Side-chain replacements in a nanobody against a Cystobacterineae endonuclease-like protein

Target sequence: MLSNEVVEAVYDKCDGKCRYCGKKLSFSNYGLYGARGSWQIDYSRSRMNGGTNHMNNLFPACIPCNQEKGGRNGKSYIQARRAQNQHVPTPEKPCLWEWLFG

Starting nanobody (VHH) sequence: QVQLQESGGGLVQAGGSLRLSCAASGSVSSIRAMGWYRQAPGKQRELLASIIRSVPMEYADSVKDRFTISRDNAKNTVYLQINSLKPEDTAVYYCNSARYGSGGGPEEYWGQGTQVTVSS

The predicted pose of the binder on its target:
């Protein structure tokens, strides 16, 4: 189970927004299925595929995006959404980590 | 506005240790990420370690077994413990912080740097 400090850091990593759709997330609704702004910590590389609990692999995602992504790699999911001309925000810069260190 | 002030550098013998500090002041509640970089003369600035809140995010491979980043939440101060120092660690060490700007893009702040010199 990830610590509260890790959950807070992951939320801040993308300014409290979903990595994939940019929708604003409610911090207190972490893991609360059906709640407005509910969200989960997404493993960009899934645990099955060797993903770790290291911060560079953890991103905030709204529950609908996390469910649609499933076990796919996060970057592959972004590419798939774009290829399907879905409502994906054009800039991928809501995540500070990807701006400063990418 | 955020101001960053590094301290704790100096001259040390190889094998020694230093603790670098970076105190943030000003509009510090909006800071999301902080990090340490270094730059030796004639070389590119190198990211050493980064942290979000109190959780370390990344270490450079060259230092991951010797350097530790940490943050004191109450003091708005980030630290870099640098152990087992080698002459090739000689550089100016810089603190950096980042937040989201009003336009949604990053705003970075840099300290003036602290010199670390490792003698053999």
């Amino acid at each position: 189970m990830l610590s509260n400090e890790v959950v807070e850091a992951v939320y801040d990593k993308c300014d409290g927004k979903c990595r994939y759709c940019g929708k604003k997330l409610s911090f207190s609704n972490y893991g609360l299925y059906g709640a407005r702004g509910s969200w989960q910590i997404d493993y960009s590389r899934s645990r099955m595929n060797g993903g770790t609990n290291h911060m560079n692999n953890l991103f905030p995602a709204c529950i609908p995006c996390n469910q649609e992504k499933g076990g796919r790699n996060g970057k592959s999911y972004i590419q798939a959404r774009r290829a399907q001309n879905q409502h994906v925000p054009t800039p991928e810069k809501p995540c500070l980590w990807e701006w400063l260190f990418g | 506005q955020v101001q960053l002030q590094e301290s704790g550098g100096g001259l040390v013998q190889a094998g020694g240790s230093l603790r670098l500090s970076c105190a943030a002041s000003g509009s510090v509640s909006s800071i999301r990420a902080m990090g340490w970089y270094r730059q030796a003369p004639g070389k590119q600035r190198e990211l050493l370690a980064s942290i979000i809140r109190s959780v370390p995010m990344e270490y450079a491979d060259s230092v991951k077994d010797r350097f530790t980043i940490s943050r004191d939440n109450a003091k708005n101060t980030v630290y870099l413990q640098i152990n087992s120092l080698k002459p090739e660690d000689t550089a100016v060490y810089y603190c950096n912080s980042a937040r989201y700007g009003s336009g949604g893009g990053p705003e970075e702040y840099w300290g003036q740097g602290t010199q670390v010199t490792v003698s053999s």

The site on the endonuclease-like protein is mostly helical. One stretch presents Glu5, Val6, Glu8, Ala9, Asp12 and Lys13, with Asp15 in an adjoining loop and Met55 nearby. Another presents the hydrophobic Leu96, Trp97, Leu100 and Phe101. Numbering is sequential along each chain and follows no antibody scheme.

All structures and binding outcomes here are computed, not measured. Each design makes replacements in the parent, the best binder so far.

Design 1. In the binder's CDR3, proline 106 goes to leucine and glutamate 108 to asparagine. The old residues rest on target Trp99 and Leu100, respectively. With these replacements, the complex is predicted to form about as readily as before, and the parent stays. Neither new side chain keeps a steady hold on the target, which suggests that both old contacts are dispensable.

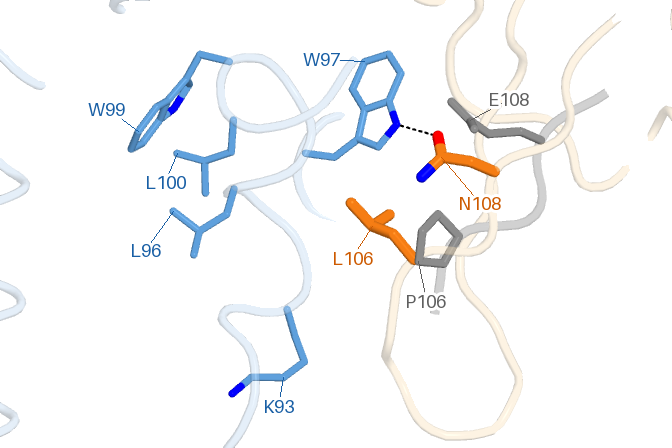
Binder proline 106 to leucine and glutamate 108 to asparagine, with old side chains gray, new ones orange, and target residues, including Trp99 and Leu100, blue. Dashes in these pictures mark polar contacts in a single prediction; only those that persist from model to model count as bonds in the text.

Design 2. CDR3 tyrosine 100 goes to phenylalanine and proline 106 to glutamate. Tyr100 hydrogen-bonds to the target backbone at Lys13, Pro94 and Leu96 and lies against Asp15 and Leu96, while Pro106 meets target Trp99. The predicted effect on affinity is detrimental, and the parent stays. No reliable pose emerges. Losing the tyrosine hydroxyl may matter in this parent, but so may the added charge.

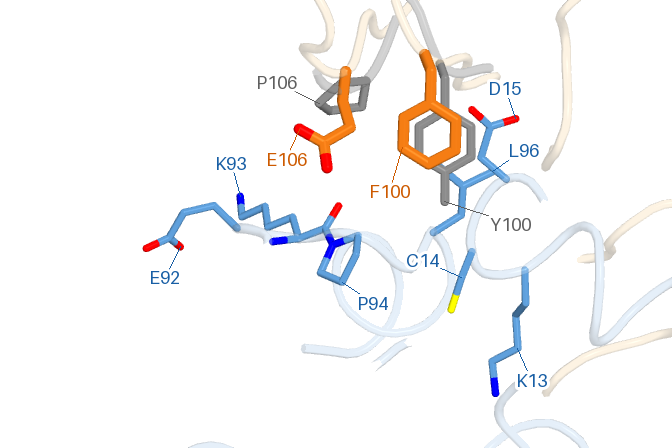
Binder tyrosine 100 to phenylalanine and proline 106 to glutamate, near target Lys13, Asp15, Pro94 and Leu96.

Design 3. CDR2 valine 55 goes to tyrosine and CDR3 proline 106 to asparagine. Val55 nestles among target Glu5, Val6, Ala9 and Met55, and Pro106 lies on target Trp99. Modelled affinity stands below that of the parent, which is kept. The binder's placement becomes uncertain. Since position 106 has already tolerated a change, the likelier cause is a large ring crowding the space that valine fills.

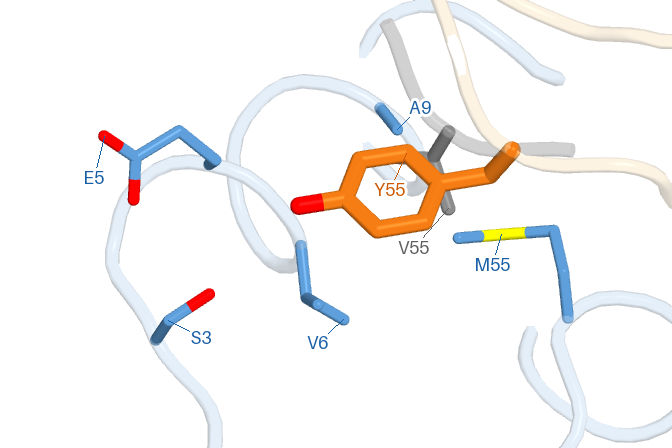
Binder valine 55 to tyrosine, beside target Glu5, Val6, Ala9 and Met55.

Design 4. CDR1 arginine 32 goes to methionine, and in CDR3 alanine 98 goes to leucine and tyrosine 100 to asparagine. Arg32 touches target Asp12 and Leu96, Ala98 touches target Leu96 and Leu100, and Tyr100 bonds to the target backbone. The combination is likely a setback for predicted binding and is dropped. Without a dependable pose, the lost charge, the extra bulk at 98 and the shorter reach at 100 all remain possible causes.

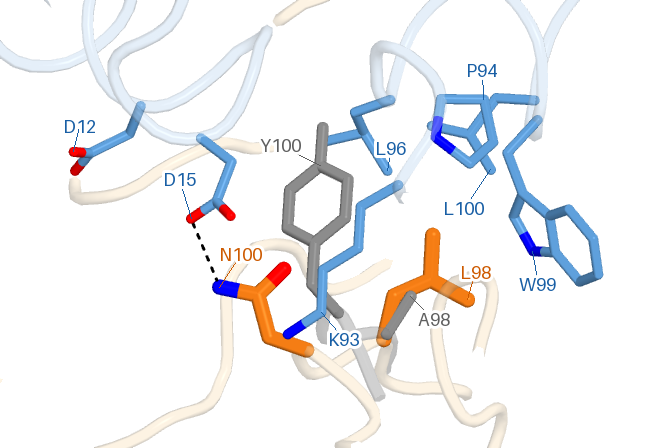
Binder tyrosine 100 to asparagine and alanine 98 to leucine, near target Asp15, Pro94, Leu96 and Leu100.

Design 5. In CDR2, methionine 57 goes to leucine and glutamate 58 to glycine, while CDR3 glycine 105 goes to threonine. Met57 contacts target Lys13, Met55 and Trp97, Glu58 grazes Trp97, and Gly105 has no steady partner. The complex is expected to form about as readily as the parent's, so nothing is carried forward. Leu57 keeps target Met55 and Trp97 but loses Lys13, and Gly58 and Thr105 make no lasting contact. Another aliphatic side chain apparently serves on this hydrophobic patch.

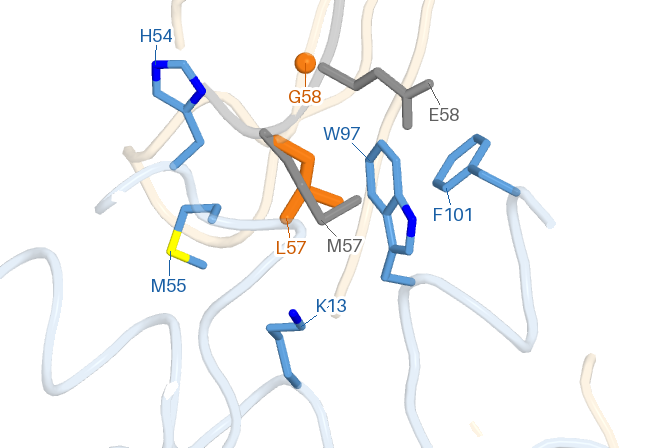
Binder methionine 57 to leucine and glutamate 58 to glycine, beside target Lys13, Met55 and Trp97.

Design 6. CDR2 isoleucine 52 goes to serine and CDR3 glycine 105 to leucine. Ile52 presses against target Ala9 and Lys13, whereas Gly105 makes no regular contact. The computed effect on affinity is strongly detrimental, and the parent stays. The complex cannot be placed with confidence. Small, polar serine probably leaves uncovered the helix surface that isoleucine buries, though Leu105 may contribute.

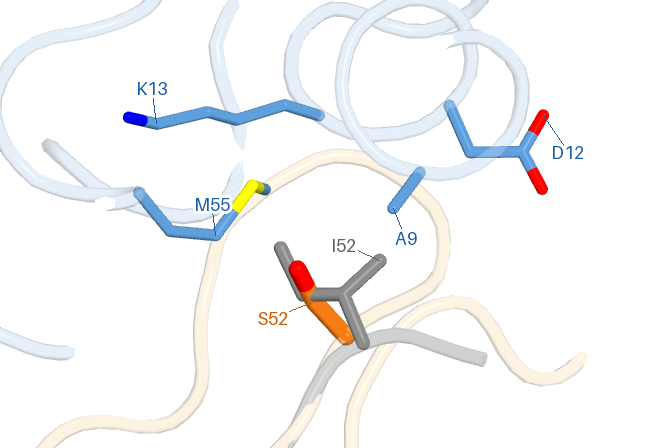
Binder isoleucine 52 to serine, laid onto the parent's pose beside target Ala9, Asp12 and Lys13.

Design 7. CDR2 arginine 53 goes to alanine, and in CDR3 alanine 98 goes to valine and arginine 99 to tyrosine. Arg53 forms salt bridges with target Glu8 and Asp12, bonds to the Glu8 backbone and lies over Ala9. Ala98 meets target Leu96 and Leu100, and Arg99 brushes Leu96. Predicted affinity stands far below that of the parent, which remains. No trustworthy pose results. Alanine cannot pair with the acidic residues, a plausible cost to which a branched residue at 98 may add.

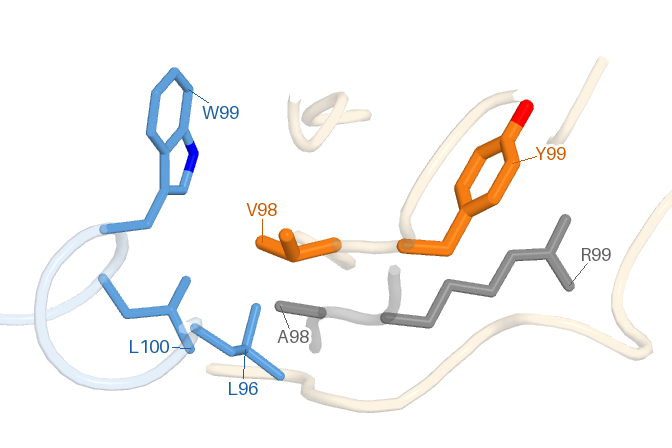
Binder alanine 98 to valine and arginine 99 to tyrosine, near target Leu96, Trp99 and Leu100.

Design 8. CDR2 methionine 57 goes to tyrosine, and in CDR3 tyrosine 100 goes to glycine and glycine 104 to proline. Met57 sits on target Lys13, Met55 and Trp97, Tyr100 bonds to the target backbone, and Gly104 has no steady contact. By prediction this is a setback for binding, and the parent is retained. The pose is unresolved. Removing the side chain at 100, fitting a ring at 57 or stiffening CDR3 could each be responsible.

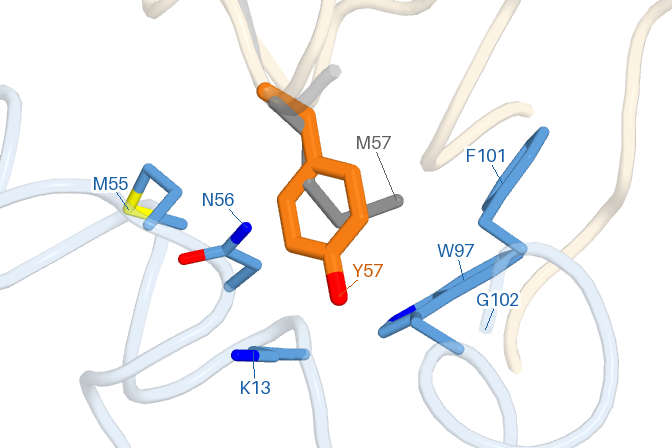
Binder methionine 57 to tyrosine, beside target Lys13, Met55, Trp97 and Phe101.

Design 9. In CDR3, glycine 104 goes to glutamate and glutamate 108 to serine. Gly104 has no regular partner, and Glu108 leans on target Leu100. The modelled complex forms about as readily as before, so the parent stays. Glu104 skims target Lys93, Ser108 meets Trp99, and binder Pro106 gains a contact with target Leu96. This end of the loop seems able to trade contacts with little consequence.

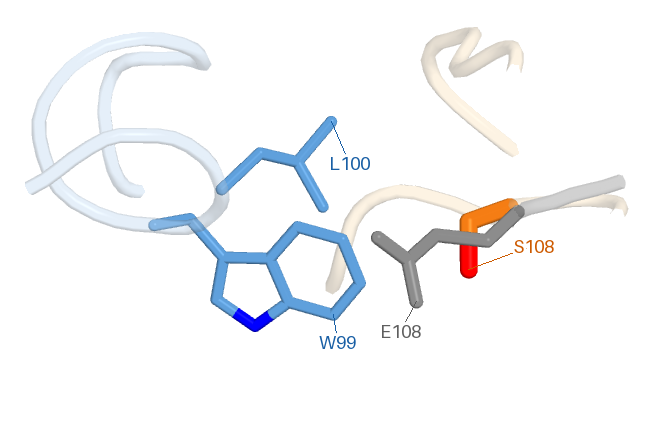
Binder glutamate 108 to serine, beside target Trp99 and Leu100.

Design 10. CDR1 methionine 34 goes to tyrosine, CDR2 glutamate 58 to asparagine and CDR3 tyrosine 100 to arginine. Met34 has no steady contact, Glu58 grazes target Trp97, and Tyr100 bonds to the target backbone while lying against Asp15 and Leu96. The predicted effect on affinity is beneficial, and this design becomes the parent. Arg100 forms a salt bridge with target Asp15 while keeping the Pro94 backbone bond and the Leu96 packing. Tyr34 and Asn58 lightly touch target Phe101, and Asn58 also Gly102. The new charge pair is a plausible source of the gain, but no replacement is tested alone.

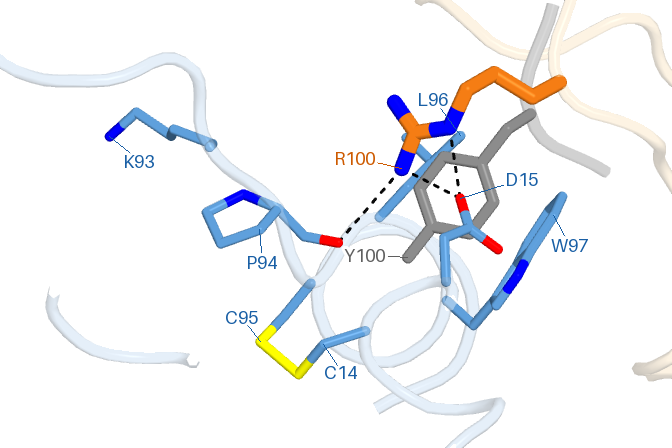
Binder tyrosine 100 to arginine, beside target Asp15, Pro94 and Leu96.

Design 11. CDR2 arginine 53 goes to proline and asparagine 96, at the base of CDR3, to phenylalanine. Arg53 pairs with target Glu8 and Asp12 and covers Ala9, while Asn96 rests on target Phe101. Expected affinity stands far below that of the parent, which is kept. There is no credible pose to inspect. Proline removes the charge and constrains the backbone, and a second ring may not fit against target Phe101.

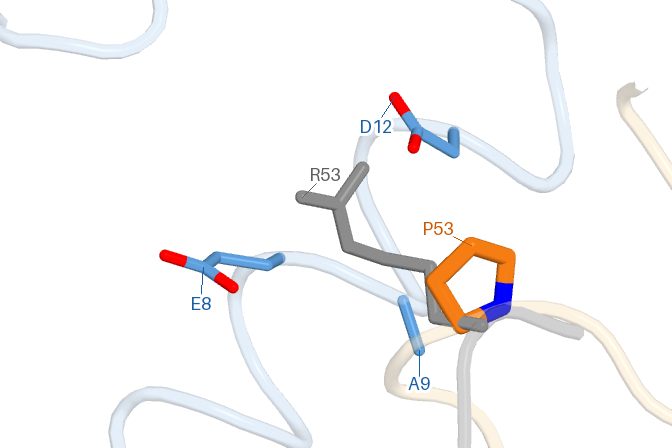
Binder arginine 53 to proline, laid onto the parent's pose beside target Glu8, Ala9 and Asp12.

Design 12. In CDR3, asparagine 96 goes to lysine and serine 97 to threonine. Asn96 lies against target Phe101, which Ser97 only brushes. The pair is likely an improvement in predicted binding, and both replacements are carried forward. Lys96 and Thr97 meet Phe101 much as their predecessors do, so the contacts do not explain the gain. Lysine's long, flexible chain may simply fit the ring better.

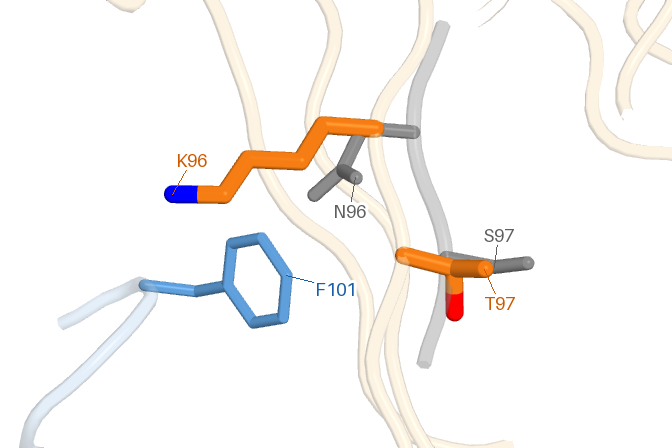
Binder asparagine 96 to lysine and serine 97 to threonine, beside target Phe101.

Design 13. In CDR2, arginine 53 goes to phenylalanine and serine 54 to threonine, while CDR3 alanine 98 goes to methionine. Arg53 bridges target Glu8 and Asp12, Ser54 has no steady partner, and Ala98 sits at the edge of target Trp97, Leu100 and Phe101. The complex is predicted to form far less readily, and the parent stays. Its geometry is uncertain. Phenylalanine offers the acidic residues bulk without charge, and methionine may crowd the hydrophobic helix.

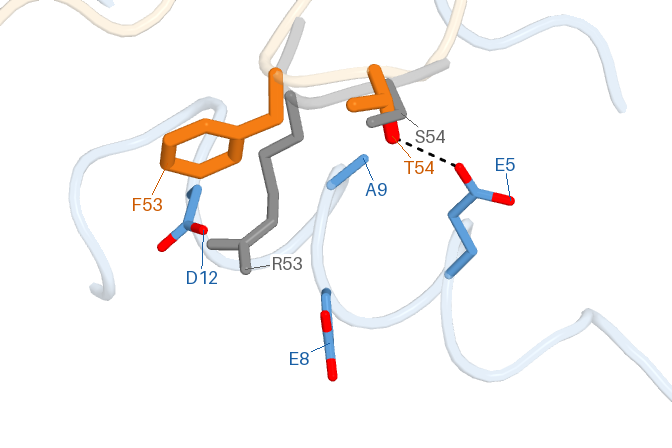
Binder arginine 53 to phenylalanine and serine 54 to threonine, near target Glu5, Glu8, Ala9 and Asp12.

Design 14. In CDR2, serine 50 goes to asparagine and arginine 53 to glutamine. Ser50 touches target Phe101 and bonds to its backbone, and Arg53 pairs with target Glu8 and Asp12. The modelled effect on affinity is strongly detrimental, so neither replacement is kept. Gln53 hydrogen-bonds to Asp12 but forms no salt bridge. Asn50 lies on target Trp97 and Phe101 without the backbone bond. Binder Ala33, Met57 and Lys96 all lose Phe101, while Ile52, Met57 and Lys96 gain target Ala9, Trp97 and Leu100, respectively. Both the acidic and aromatic anchors appear disturbed.

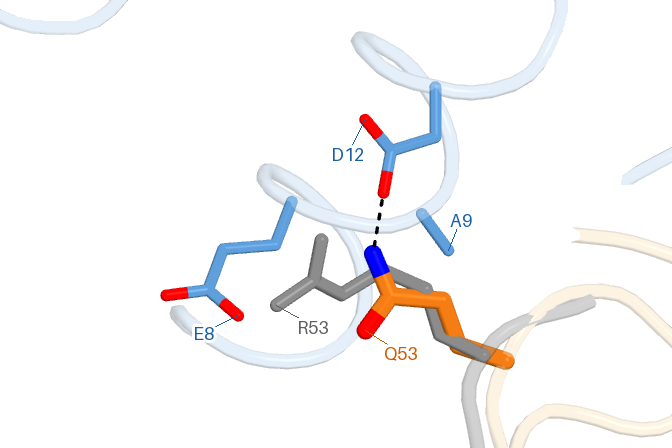
Binder arginine 53 to glutamine, beside target Glu8, Ala9 and Asp12.

Design 15. CDR1 tyrosine 34 goes to phenylalanine, and in CDR2 isoleucine 52 goes to leucine and arginine 53 to glycine. Tyr34 grazes target Phe101, Ile52 contacts target Asp12, Lys13 and Trp97, and Arg53 bridges Glu8 and Asp12. Computed affinity stands below that of the parent, which remains. Phe34 still grazes Phe101 and Leu52 covers target Ala9, Lys13 and Trp97, but Gly53 loses contact. The missing salt bridges are the likeliest cost. The drop is milder than in the other Arg53 designs, suggesting that their new side chains or accompanying replacements add to the damage.

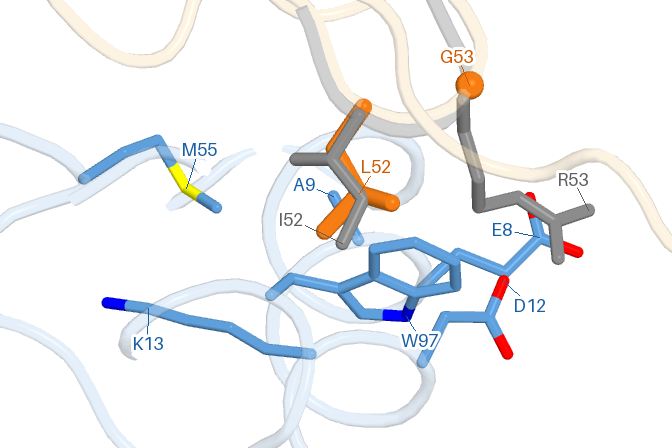
Binder isoleucine 52 to leucine and arginine 53 to glycine, near target Glu8, Ala9, Asp12, Lys13 and Trp97.

Design 16. In CDR3, arginine 99 goes to tyrosine and arginine 100 to methionine. Arg99 skims target Trp97, while Arg100 pairs with target Asp15 and lies on Leu96. The prediction marks this as an improvement in binding, and it becomes the parent. Met100 packs against Trp97, which Tyr99 only brushes. Binder Tyr37, in the framework, now touches target Phe101 and bonds to its backbone, and binder Met57 gains a backbone-to-backbone hydrogen bond with target Asn56. Binder Arg32 loses a salt bridge to target Asp12, Ala33 leaves Trp97, and Ser50 gives up its bond to Phe101. The interface seems to resettle around the aromatic residues, offsetting the lost charge pairs. Tyr99 is also present in design 7, so it probably does not explain that loss.

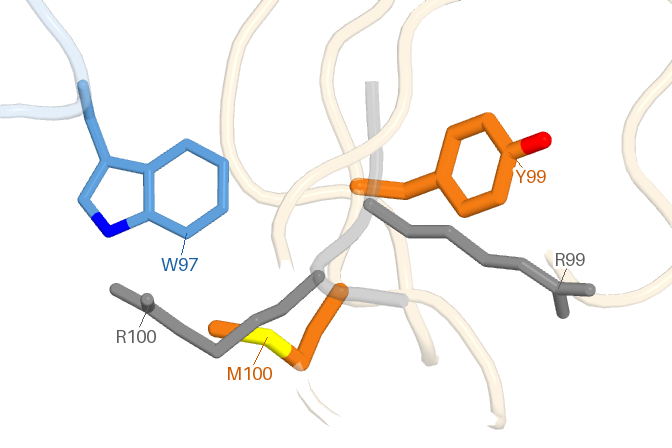
Binder arginine 100 to methionine and arginine 99 to tyrosine beside target Trp97, with the old binder laid onto the new pose.

Design 17. In CDR2, isoleucine 52 goes to glutamine and valine 55 to isoleucine. Ile52 lies across target Ala9, Asp12 and Lys13, and Val55 sits among target Glu5, Ala9 and Met55. The complex is expected to form far less readily, and the parent stays. No convincing pose is found. As in design 6, a polar residue at 52 is the main suspect, although the larger residue at 55 may also fit poorly.

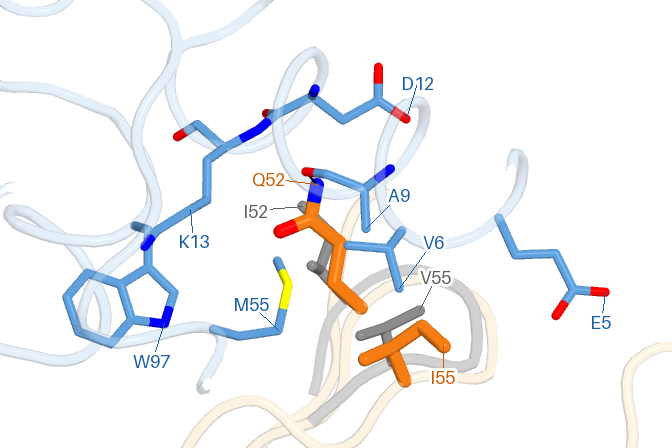
Binder isoleucine 52 to glutamine and valine 55 to isoleucine, near target Glu5, Ala9, Asp12, Lys13 and Met55.

The best overall is design 16, with a confidently modelled interface and predicted binding far better than at the start. It carries Tyr34, Asn58, Lys96, Thr97, Tyr99 and Met100.

Final sequence: QVQLQESGGGLVQAGGSLRLSCAASGSVSSIRAYGWYRQAPGKQRELLASIIRSVPMNYADSVKDRFTISRDNAKNTVYLQINSLKPEDTAVYYCKTAYMGSGGGPEEYWGQGTQVTVSS

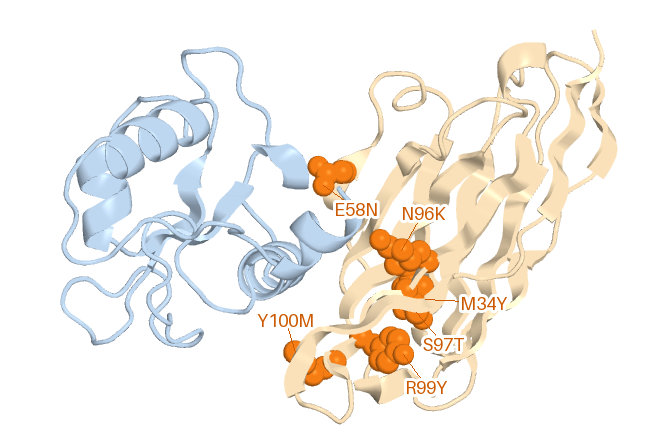
The whole final complex, with the target pale blue, the binder pale orange and the side chains that differ from the start as orange spheres.

Against the target's Glu5 to Lys13 helix, the predictions favor arginine at binder position 53 to pair with Glu8 and Asp12, flanked by an aliphatic residue at 52 and a compact valine at 55. Methionine at 57, or leucine as tried in the starting binder, suits target Trp97 nearby.

On the hydrophobic helix, they favor enclosing target Phe101 with binder Ala33, Tyr37, Leu47, Ser50, Lys96 and a small Ala98, and covering target Trp97 with Met100. Arginine at 100 offers another route through target Asp15, which binder Arg32 pairs with in the final model. Hydrogen bonds from binder Asn58 to target Glu98 and from Lys96 to the target's Leu100 backbone complete this patch. Binder positions 104 to 108 tolerate several changes with no predicted gain.

The predictions argue against removing Arg53, making 52 polar, enlarging 55 or 98, or shrinking 100 to asparagine or glycine. Each of these is tried only alongside other replacements, so the warnings are inferences, best supported for Arg53.